Designing a minibinder for a betaproteobacterial response regulator

Target, a response regulator from Betaproteobacteria: MAGHRVLLVEDNALNQELATDLLGDVGLQPELAANGAEAVAAVQRKRYDLILMDVQMPVIDGLEATRRVRLLPGYEETPILATTASAFEEDRKRCLEAGMDDFVAKPIDPALLRGALARWLP

Starting binder, 92 residues: MKLVIKKLRRSIFQISEDEYVLEVTFAFGDDRLANPSLITKEEYEALRDGKNVLYEIVRKNAEKGLGNYRESPKGKYKTSEETVEMFLKKKQ

Here is the predicted structure of the unmutated complex.
Amino acid sequence: MAGHRVLLVEDNALNQELATDLLGDVGLQPELAANGAEAVAAVQRKRYDLILMDVQMPVIDGLEATRRVRLLPGYEETPILATTASAFEEDRKRCLEAGMDDFVAKPIDPALLRGALARWLP
Amino acid sequence: MKLVIKKLRRSIFQISEDEYVLEVTFAFGDDRLANPSLITKEEYEALRDGKNVLYEIVRKNAEKGLGNYRESPKGKYKTSEETVEMFLKKKQ
């Protein structure tokens, strides 16, 4: 997994630290975006191999950020994994429709995160 | 039917000369959500030619309220072929 460029989109500083530590355990050093607007700007500056996208964010939420990223050249195929406290049926449909590929429930379980990363990062 | 495009999150099947099905998927843990839908030949050709129209097509279908969502629970994962076959049987 080392050598992959990962964008972590999360507005809560404690959640950023936790996720960064868990990614570090598998050899990844994520770049950070604190909101949807920063995420869209970041993907325009750099190519990422995977995006962890918090769904619940103020102003531009993770669903809207994903829709915008999917319209950018070269991001139609990039794995975008939702991070969310809830995966009710309607939430899953909205994630699919926005262009997300998978999800990791909060609070993030290290084993489930590793499994999701292994599915999307060879 | 015939698989004509296979990508990470989408498969396109040709059903007949002018009929195509797009299947889009979302994973959640070991489960999978799929949404098969009919697309036009023009939409297939645009996707085949690498035009960035996938999410325009997905949004259009969602706005019409025509989701054909199918969940594949843990241990019962259906292939894209099975999902599309089930969708086509319902259309008859």

The site spans helical target residues (including R67, R70, R92, K93, C95, L96, E97, R119 and W120), loop residues (including E76, E77, G99, M100 and D101) and the strand residues D102 and F103. All structures and binding outcomes here are computed, not measured.

Each trial alters the baseline, the best design so far. Substitutions are in the binder, and the residues they are said to contact are the target's.

1. Q: Does I5L+F26M+F28V+P73K hurt predicted binding? In strand 3, F26 lies against R92, C95, L96 and M100 through F103, and F28 against R92 and F103. I5 (strand 1) and P73 (loop) make no lasting contact.

A: No, it is predicted to help, and becomes the baseline. M26 keeps R92, C95, L96, M100 and D101, while V28 keeps both partners. Flexible methionine may fit this partly nonpolar patch better than a rigid ring, though no substitution is isolated.

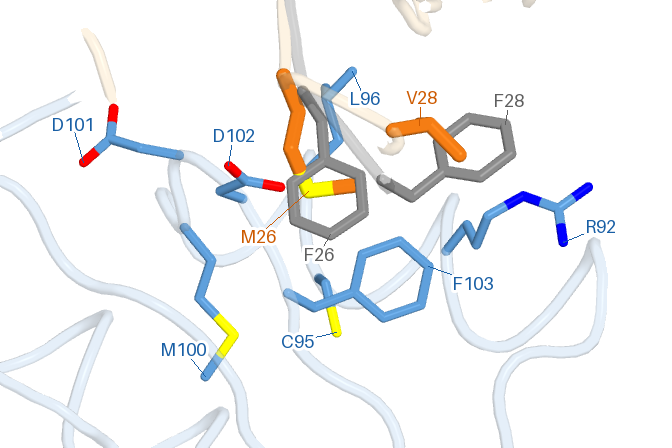
F26M+F28V beside target R92, C95, L96 and F103, with old side chains gray, new ones orange and target residues blue. Each close-up shows one of several predicted models, with close polar atoms joined by dashes; a bond that most other predictions lack is treated as absent in the text.

2. Q: Which is predicted to bind more strongly, R9M+R10K+E56V or the baseline? Loop residue R9, near positive R70, pairs with D101 and hydrogen-bonds to the E76 and E77 backbone. R10 (strand 2) forms salt bridges with both glutamates. E56 (helix 2) has no steady partner.

A: The baseline, by a wide predicted margin. The variant finds no reliable placement. Methionine cannot form a salt bridge, which may matter beside these acidic loops.

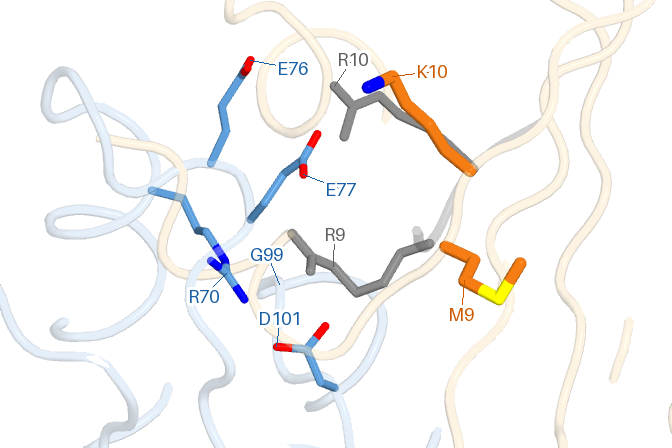
R9M+R10K laid onto the baseline's pose, near target E76, E77 and D101.

3. Q: Would A27S+L33F+A34K+E56S strengthen the modelled grip? A27 (strand 3) bonds backbone to backbone with D101 and touches D102. In strand 4, L33 rests on R92 and L96, and A34 grazes L96. E56 has no partner.

A: No, the predicted grip weakens greatly, and the binding arrangement is uncertain. Bulkier side chains at 33 and 34 may crowd the helix carrying L96.

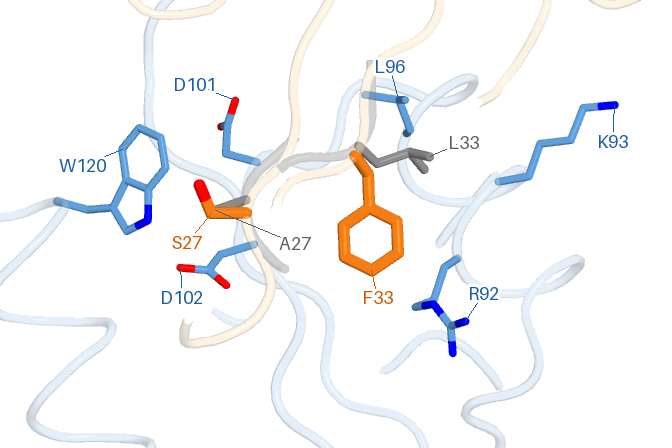
A27S+L33F with target R92, L96, D101 and D102.

4. Q: Does L8R+P36V+Y77N hurt computed binding? Loop residue L8 leans on W120. The binder's P36 (strand 4) and Y77 (loop) make no regular contact.

A: No, it is predicted to help and is carried forward. R8 still meets W120, and arginine's flat, charged tip generally suits aromatic rings. Elsewhere, binder R9 gains a hydrogen bond to the G99 backbone, binder G29 a backbone bond to D102, and binder D30 a salt bridge with R119. Any of the substitutions could be responsible.

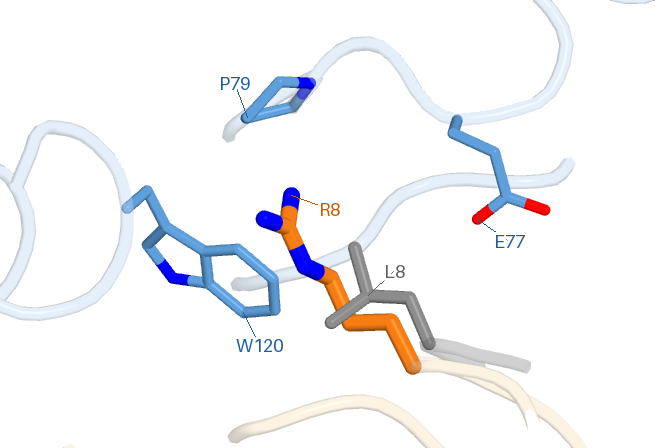
L8R with target E77, P79 and W120.

5. Q: How does R9K+G29N+L33T+A62G rank against the baseline? R9 pairs with D101 and bonds to the G99 and M100 backbone. Loop residue G29 bonds to D102, L33 covers R92 and L96, and A62 (helix 2) touches E97.

A: The baseline is predicted to bind far more strongly, and the variant has no dependable pose. Lysine keeps the charge but offers fewer hydrogen bonds than arginine. Threonine may also cover L96 poorly, and glycine may loosen the helix.

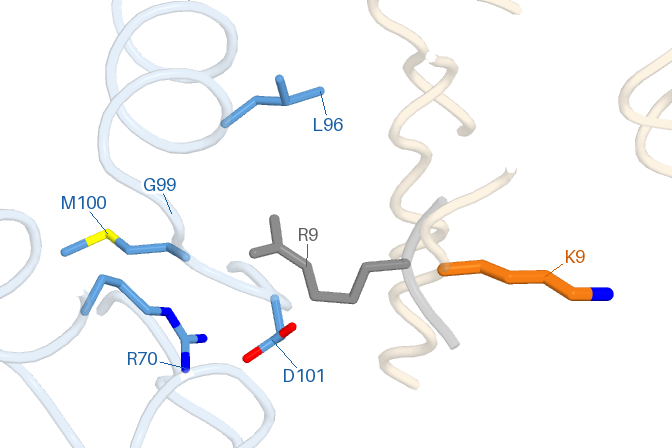
R9K laid onto the baseline's pose, near target G99, M100 and D101.

6. Q: Would R9G+R10Q+A34G tighten the predicted grip? R9 engages G99, M100 and D101, R10 pairs with E77, and A34 just reaches L96.

A: No, computed binding is much weaker, with no convincing placement. Removing both positive charges opposite E77 and D101 is a plausible cause, although the added glycines could also make the binder floppier.

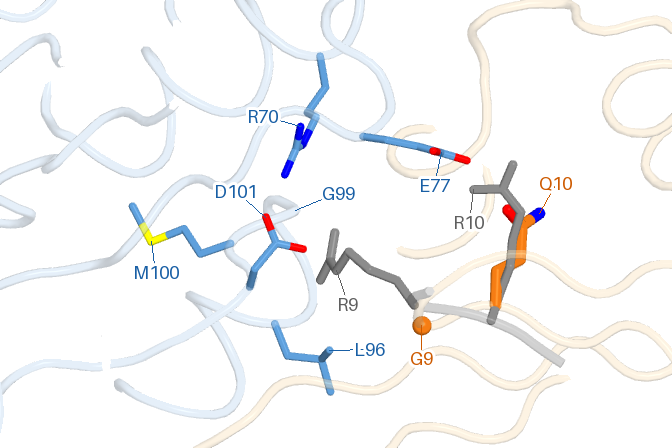
R9G+R10Q with target E77, G99 and D101.

7. Q: Does K7E+R8D+Y55R+E71K hurt modelled binding? K7 (strand 1) brushes E77, R8 meets W120, Y55 (helix 2) lies on R70 and G99, and binder E71 (strand 5) pairs with R92.

A: Yes, it is predicted to hurt badly, and the complex cannot be modelled confidently. Repulsion is a likely reason, since acids arrive near E77 and positive charges near R70 and R92.

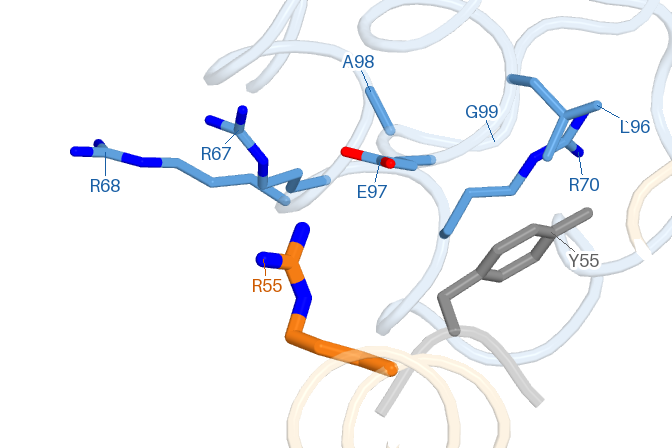
Y55R laid onto the baseline's pose, near target R67, R70 and G99.

8. Q: Which is expected to bind more strongly, R8K+L33M+Y69E or the baseline? R8 touches W120, and L33 touches R92 and L96. Y69 (strand 5) lies across K93 and E97, hydrogen-bonding to the latter.

A: The baseline, according to the prediction. K8 keeps W120, which binder R9 now also touches, and M33 adds K93. E69 retains K93 but loses the hydrogen bond and puts a negative charge beside E97, probably the main cost.

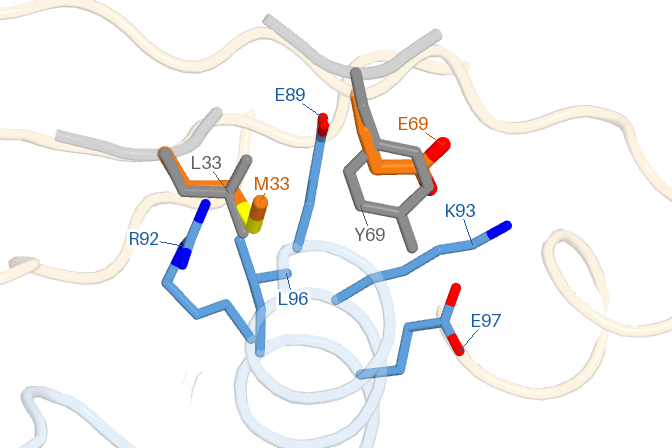
L33M+Y69E with target R92, K93, L96 and E97.

9. Q: Would K7M+A34P+N52Q+Y55W strengthen the computed grip? K7 and A34 skim E77 and L96, respectively. Loop residue N52 bonds to the backbone of R70 and L71 and touches E76, while Y55 rests on R70 and G99.

A: No, the modelled grip is far weaker, and no pose is trustworthy. Glutamine may overshoot the backbone that asparagine reaches, tryptophan may be too large, and proline can disrupt a strand.

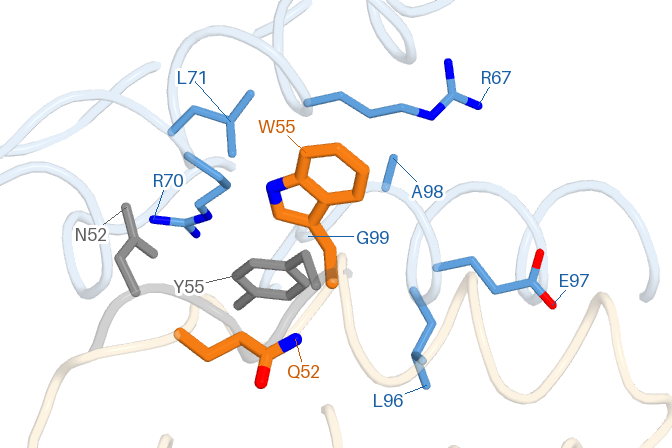
N52Q+Y55W laid onto the baseline's pose, near target R70, L71 and G99.

10. Q: Is R8Y+L33R+N35F+Y69F expected to hurt binding? R8 contacts W120, L33 contacts R92 and L96, N35 (strand 4) contacts L96, and Y69 contacts K93 and E97.

A: Yes, predicted binding falls sharply and the placement is unresolved. Arginine at 33 would face positive R92, and phenylalanine at 69 lacks the hydroxyl that can bond to E97. Either may contribute.

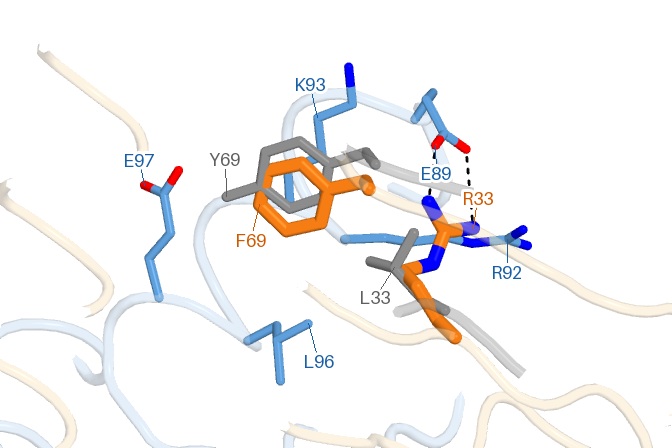
L33R+Y69F with target R92, K93, L96 and E97.

11. Q: How does R9I+M26E+A34V rank against the baseline? R9 engages G99, M100 and D101. M26 nestles among R92, C95, L96, M100 and D101, and A34 grazes L96.

A: The baseline is expected to bind much more strongly, and the variant lacks a credible pose. Isoleucine cannot pair with D101, while glutamate would push an acid toward it and into a partly nonpolar patch, probably compounding the loss.

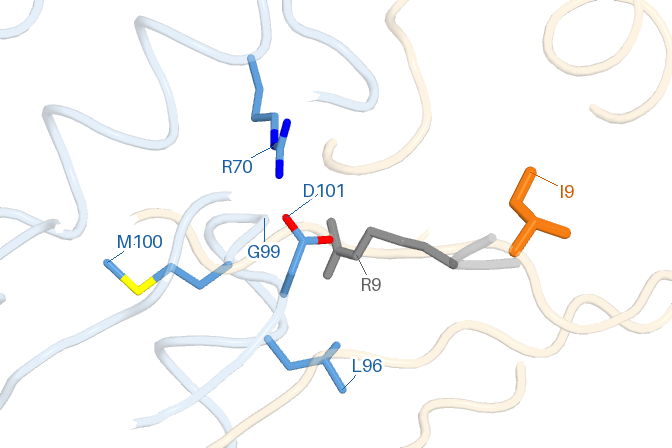
R9I laid onto the baseline's pose, near target G99, M100 and D101.

12. Q: Would R10Y+L33M+V58A+E71Q improve the modelled grip? R10 pairs with E77, L33 covers R92 and L96, V58 (helix 2) presses on E97, and binder E71 pairs with R92.

A: No, it weakens the predicted grip. Y10 loses contact, A58 hardly reaches E97, and Q71 holds R92 by a hydrogen bond instead of a salt bridge. Binder N35 also leaves L96. These losses seem to outweigh M33 reaching K93 and binder R8 pairing with D101, which also brings it near positive R70.

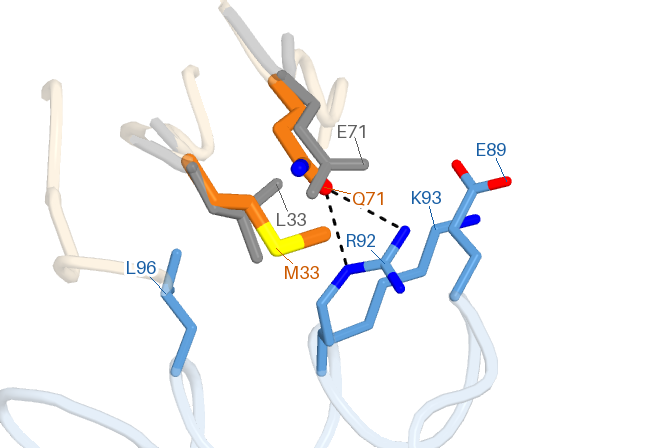
L33M+E71Q with target R92, K93 and L96.

13. Q: Does D18N+D30L+N35Q+K74A hurt computed binding? Loop residue D30 forms a salt bridge with R119, and N35 touches L96. D18 and K74, also in loops, have no steady partners.

A: No, it is predicted to help and becomes the baseline. L30 lies against R119, Q35 only skims L96, and binder L33 gains K93, while binder R9 loses its bond to G99. Leucine may suit the nonpolar stem of R119, but the contacts do not clearly explain the gain.

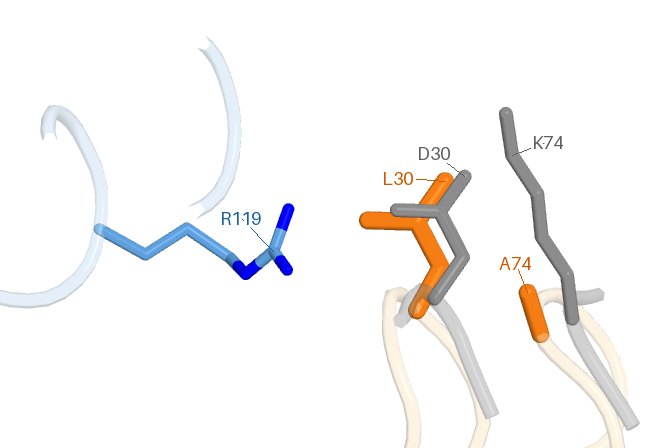
D30L+K74A with target R119.

14. Q: Which is predicted to bind more strongly, M26K+A27N+G29D+L33M or the baseline? M26 fills the patch around C95, L96 and M100. A27 and G29 make backbone bonds to D101 and D102, respectively, and L33 covers R92, K93 and L96.

A: The baseline, by far, in the prediction. The variant settles into no clear pose. Lysine may be unwelcome in the patch, as glutamate seemed to be, and aspartate at 29 could repel D102.

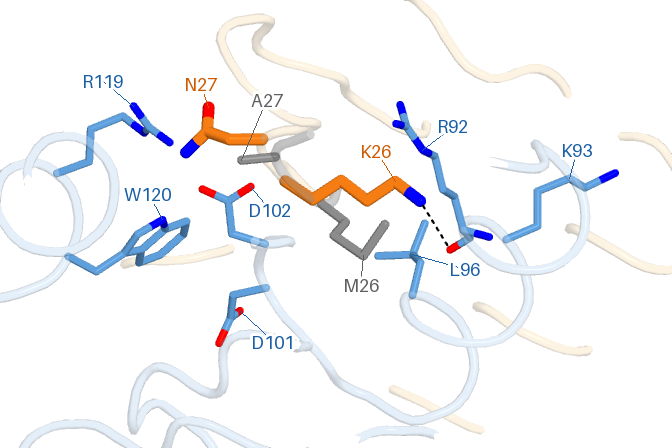
M26K+A27N with target R92, L96, D101 and D102.

15. Q: Would A27L+L33E+A62V+E71R strengthen the modelled grip? A27 bonds to D101 and touches D102, L33 covers R92, K93 and L96, A62 touches E97, and binder E71 pairs with R92.

A: No, predicted binding drops steeply, despite new contacts. L27 adds W120 and a backbone bond with F103, E33 pairs with R92, and V62 keeps E97. However, binder R71 now sets like charge against R92, E33 brings charge onto nonpolar L96, and binder R59 stops leaning on R67. The mismatched charges probably dominate.

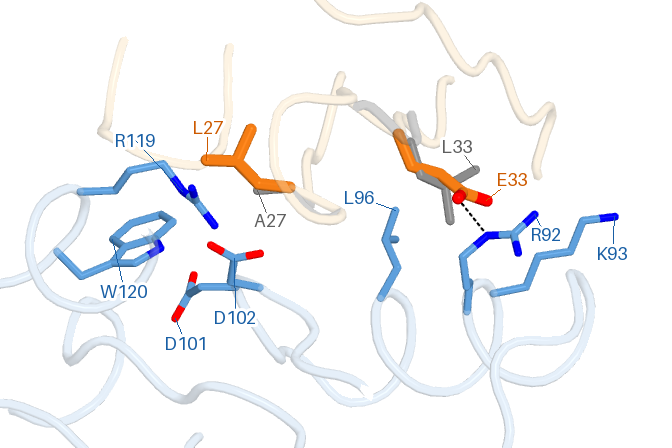
A27L+L33E with target R92, L96, D101 and W120.

16. Q: Is R8K+V28N+K73L predicted to hurt binding? R8 lies on W120 and now also bonds to the E77 backbone. V28 touches R92, and K73 has no partner.

A: Yes, it hurts modelled binding, so the baseline stays. K8 keeps W120 but loses the backbone bond, N28 still touches R92, and binder R9 gains a salt bridge with E77. The lost bond and a more polar residue at 28 are both possible causes.

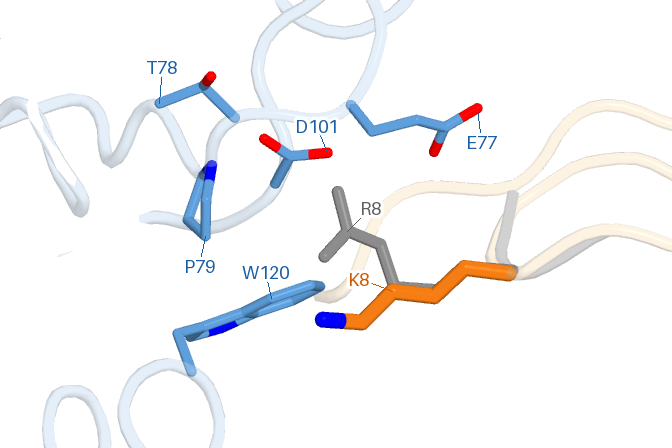
R8K with target E77 and W120.

The best design comes from trial 13 and also carries the substitutions of trials 1 and 4. It has a confidently modelled interface and is predicted to bind far better than the starting binder.

Final binder: MKLVLKKRRRSIFQISENEYVLEVTMAVGLDRLAQVSLITKEEYEALRDGKNVLYEIVRKNAEKGLGNYRESKAGKNKTSEETVEMFLKKKQ

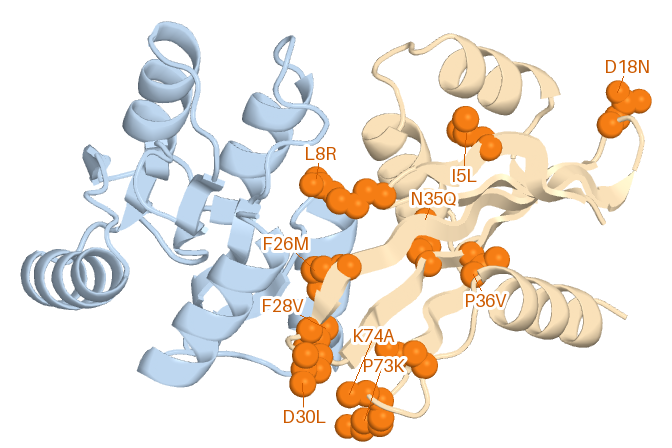
The final complex, with the target pale blue, the binder pale orange and side chains that differ from the start as orange spheres.

What does this target want? Substitutions always came in groups, so single-position preferences are inferences. The predictions favor an uncharged core: methionine at binder position 26 against target C95, L96 and M100, valine at 28 against R92, and leucine at 33 across R92, K93 and L96. Small A27 and G29 supply backbone bonds to target D101 and D102, and leucine at 30 rests on R119.

Around the core, they favor arginine at 8 for target W120 and E77, arginine at 10 for E77, and glutamate at 71 for R92. Binder N52 and Y55 hold the region around target R70, while V58, A62 and Y69 surround target E97. Binder R9 is not a steady contact in the final model, yet every variant replacing it fared far worse in prediction, as did every variant replacing A34, so both seem safest kept.

The predictions disfavor charge at 26 or 33, an acid facing target E97, and positive charge facing target R70 or R92. Extra contacts do not appear to make up for such mismatches.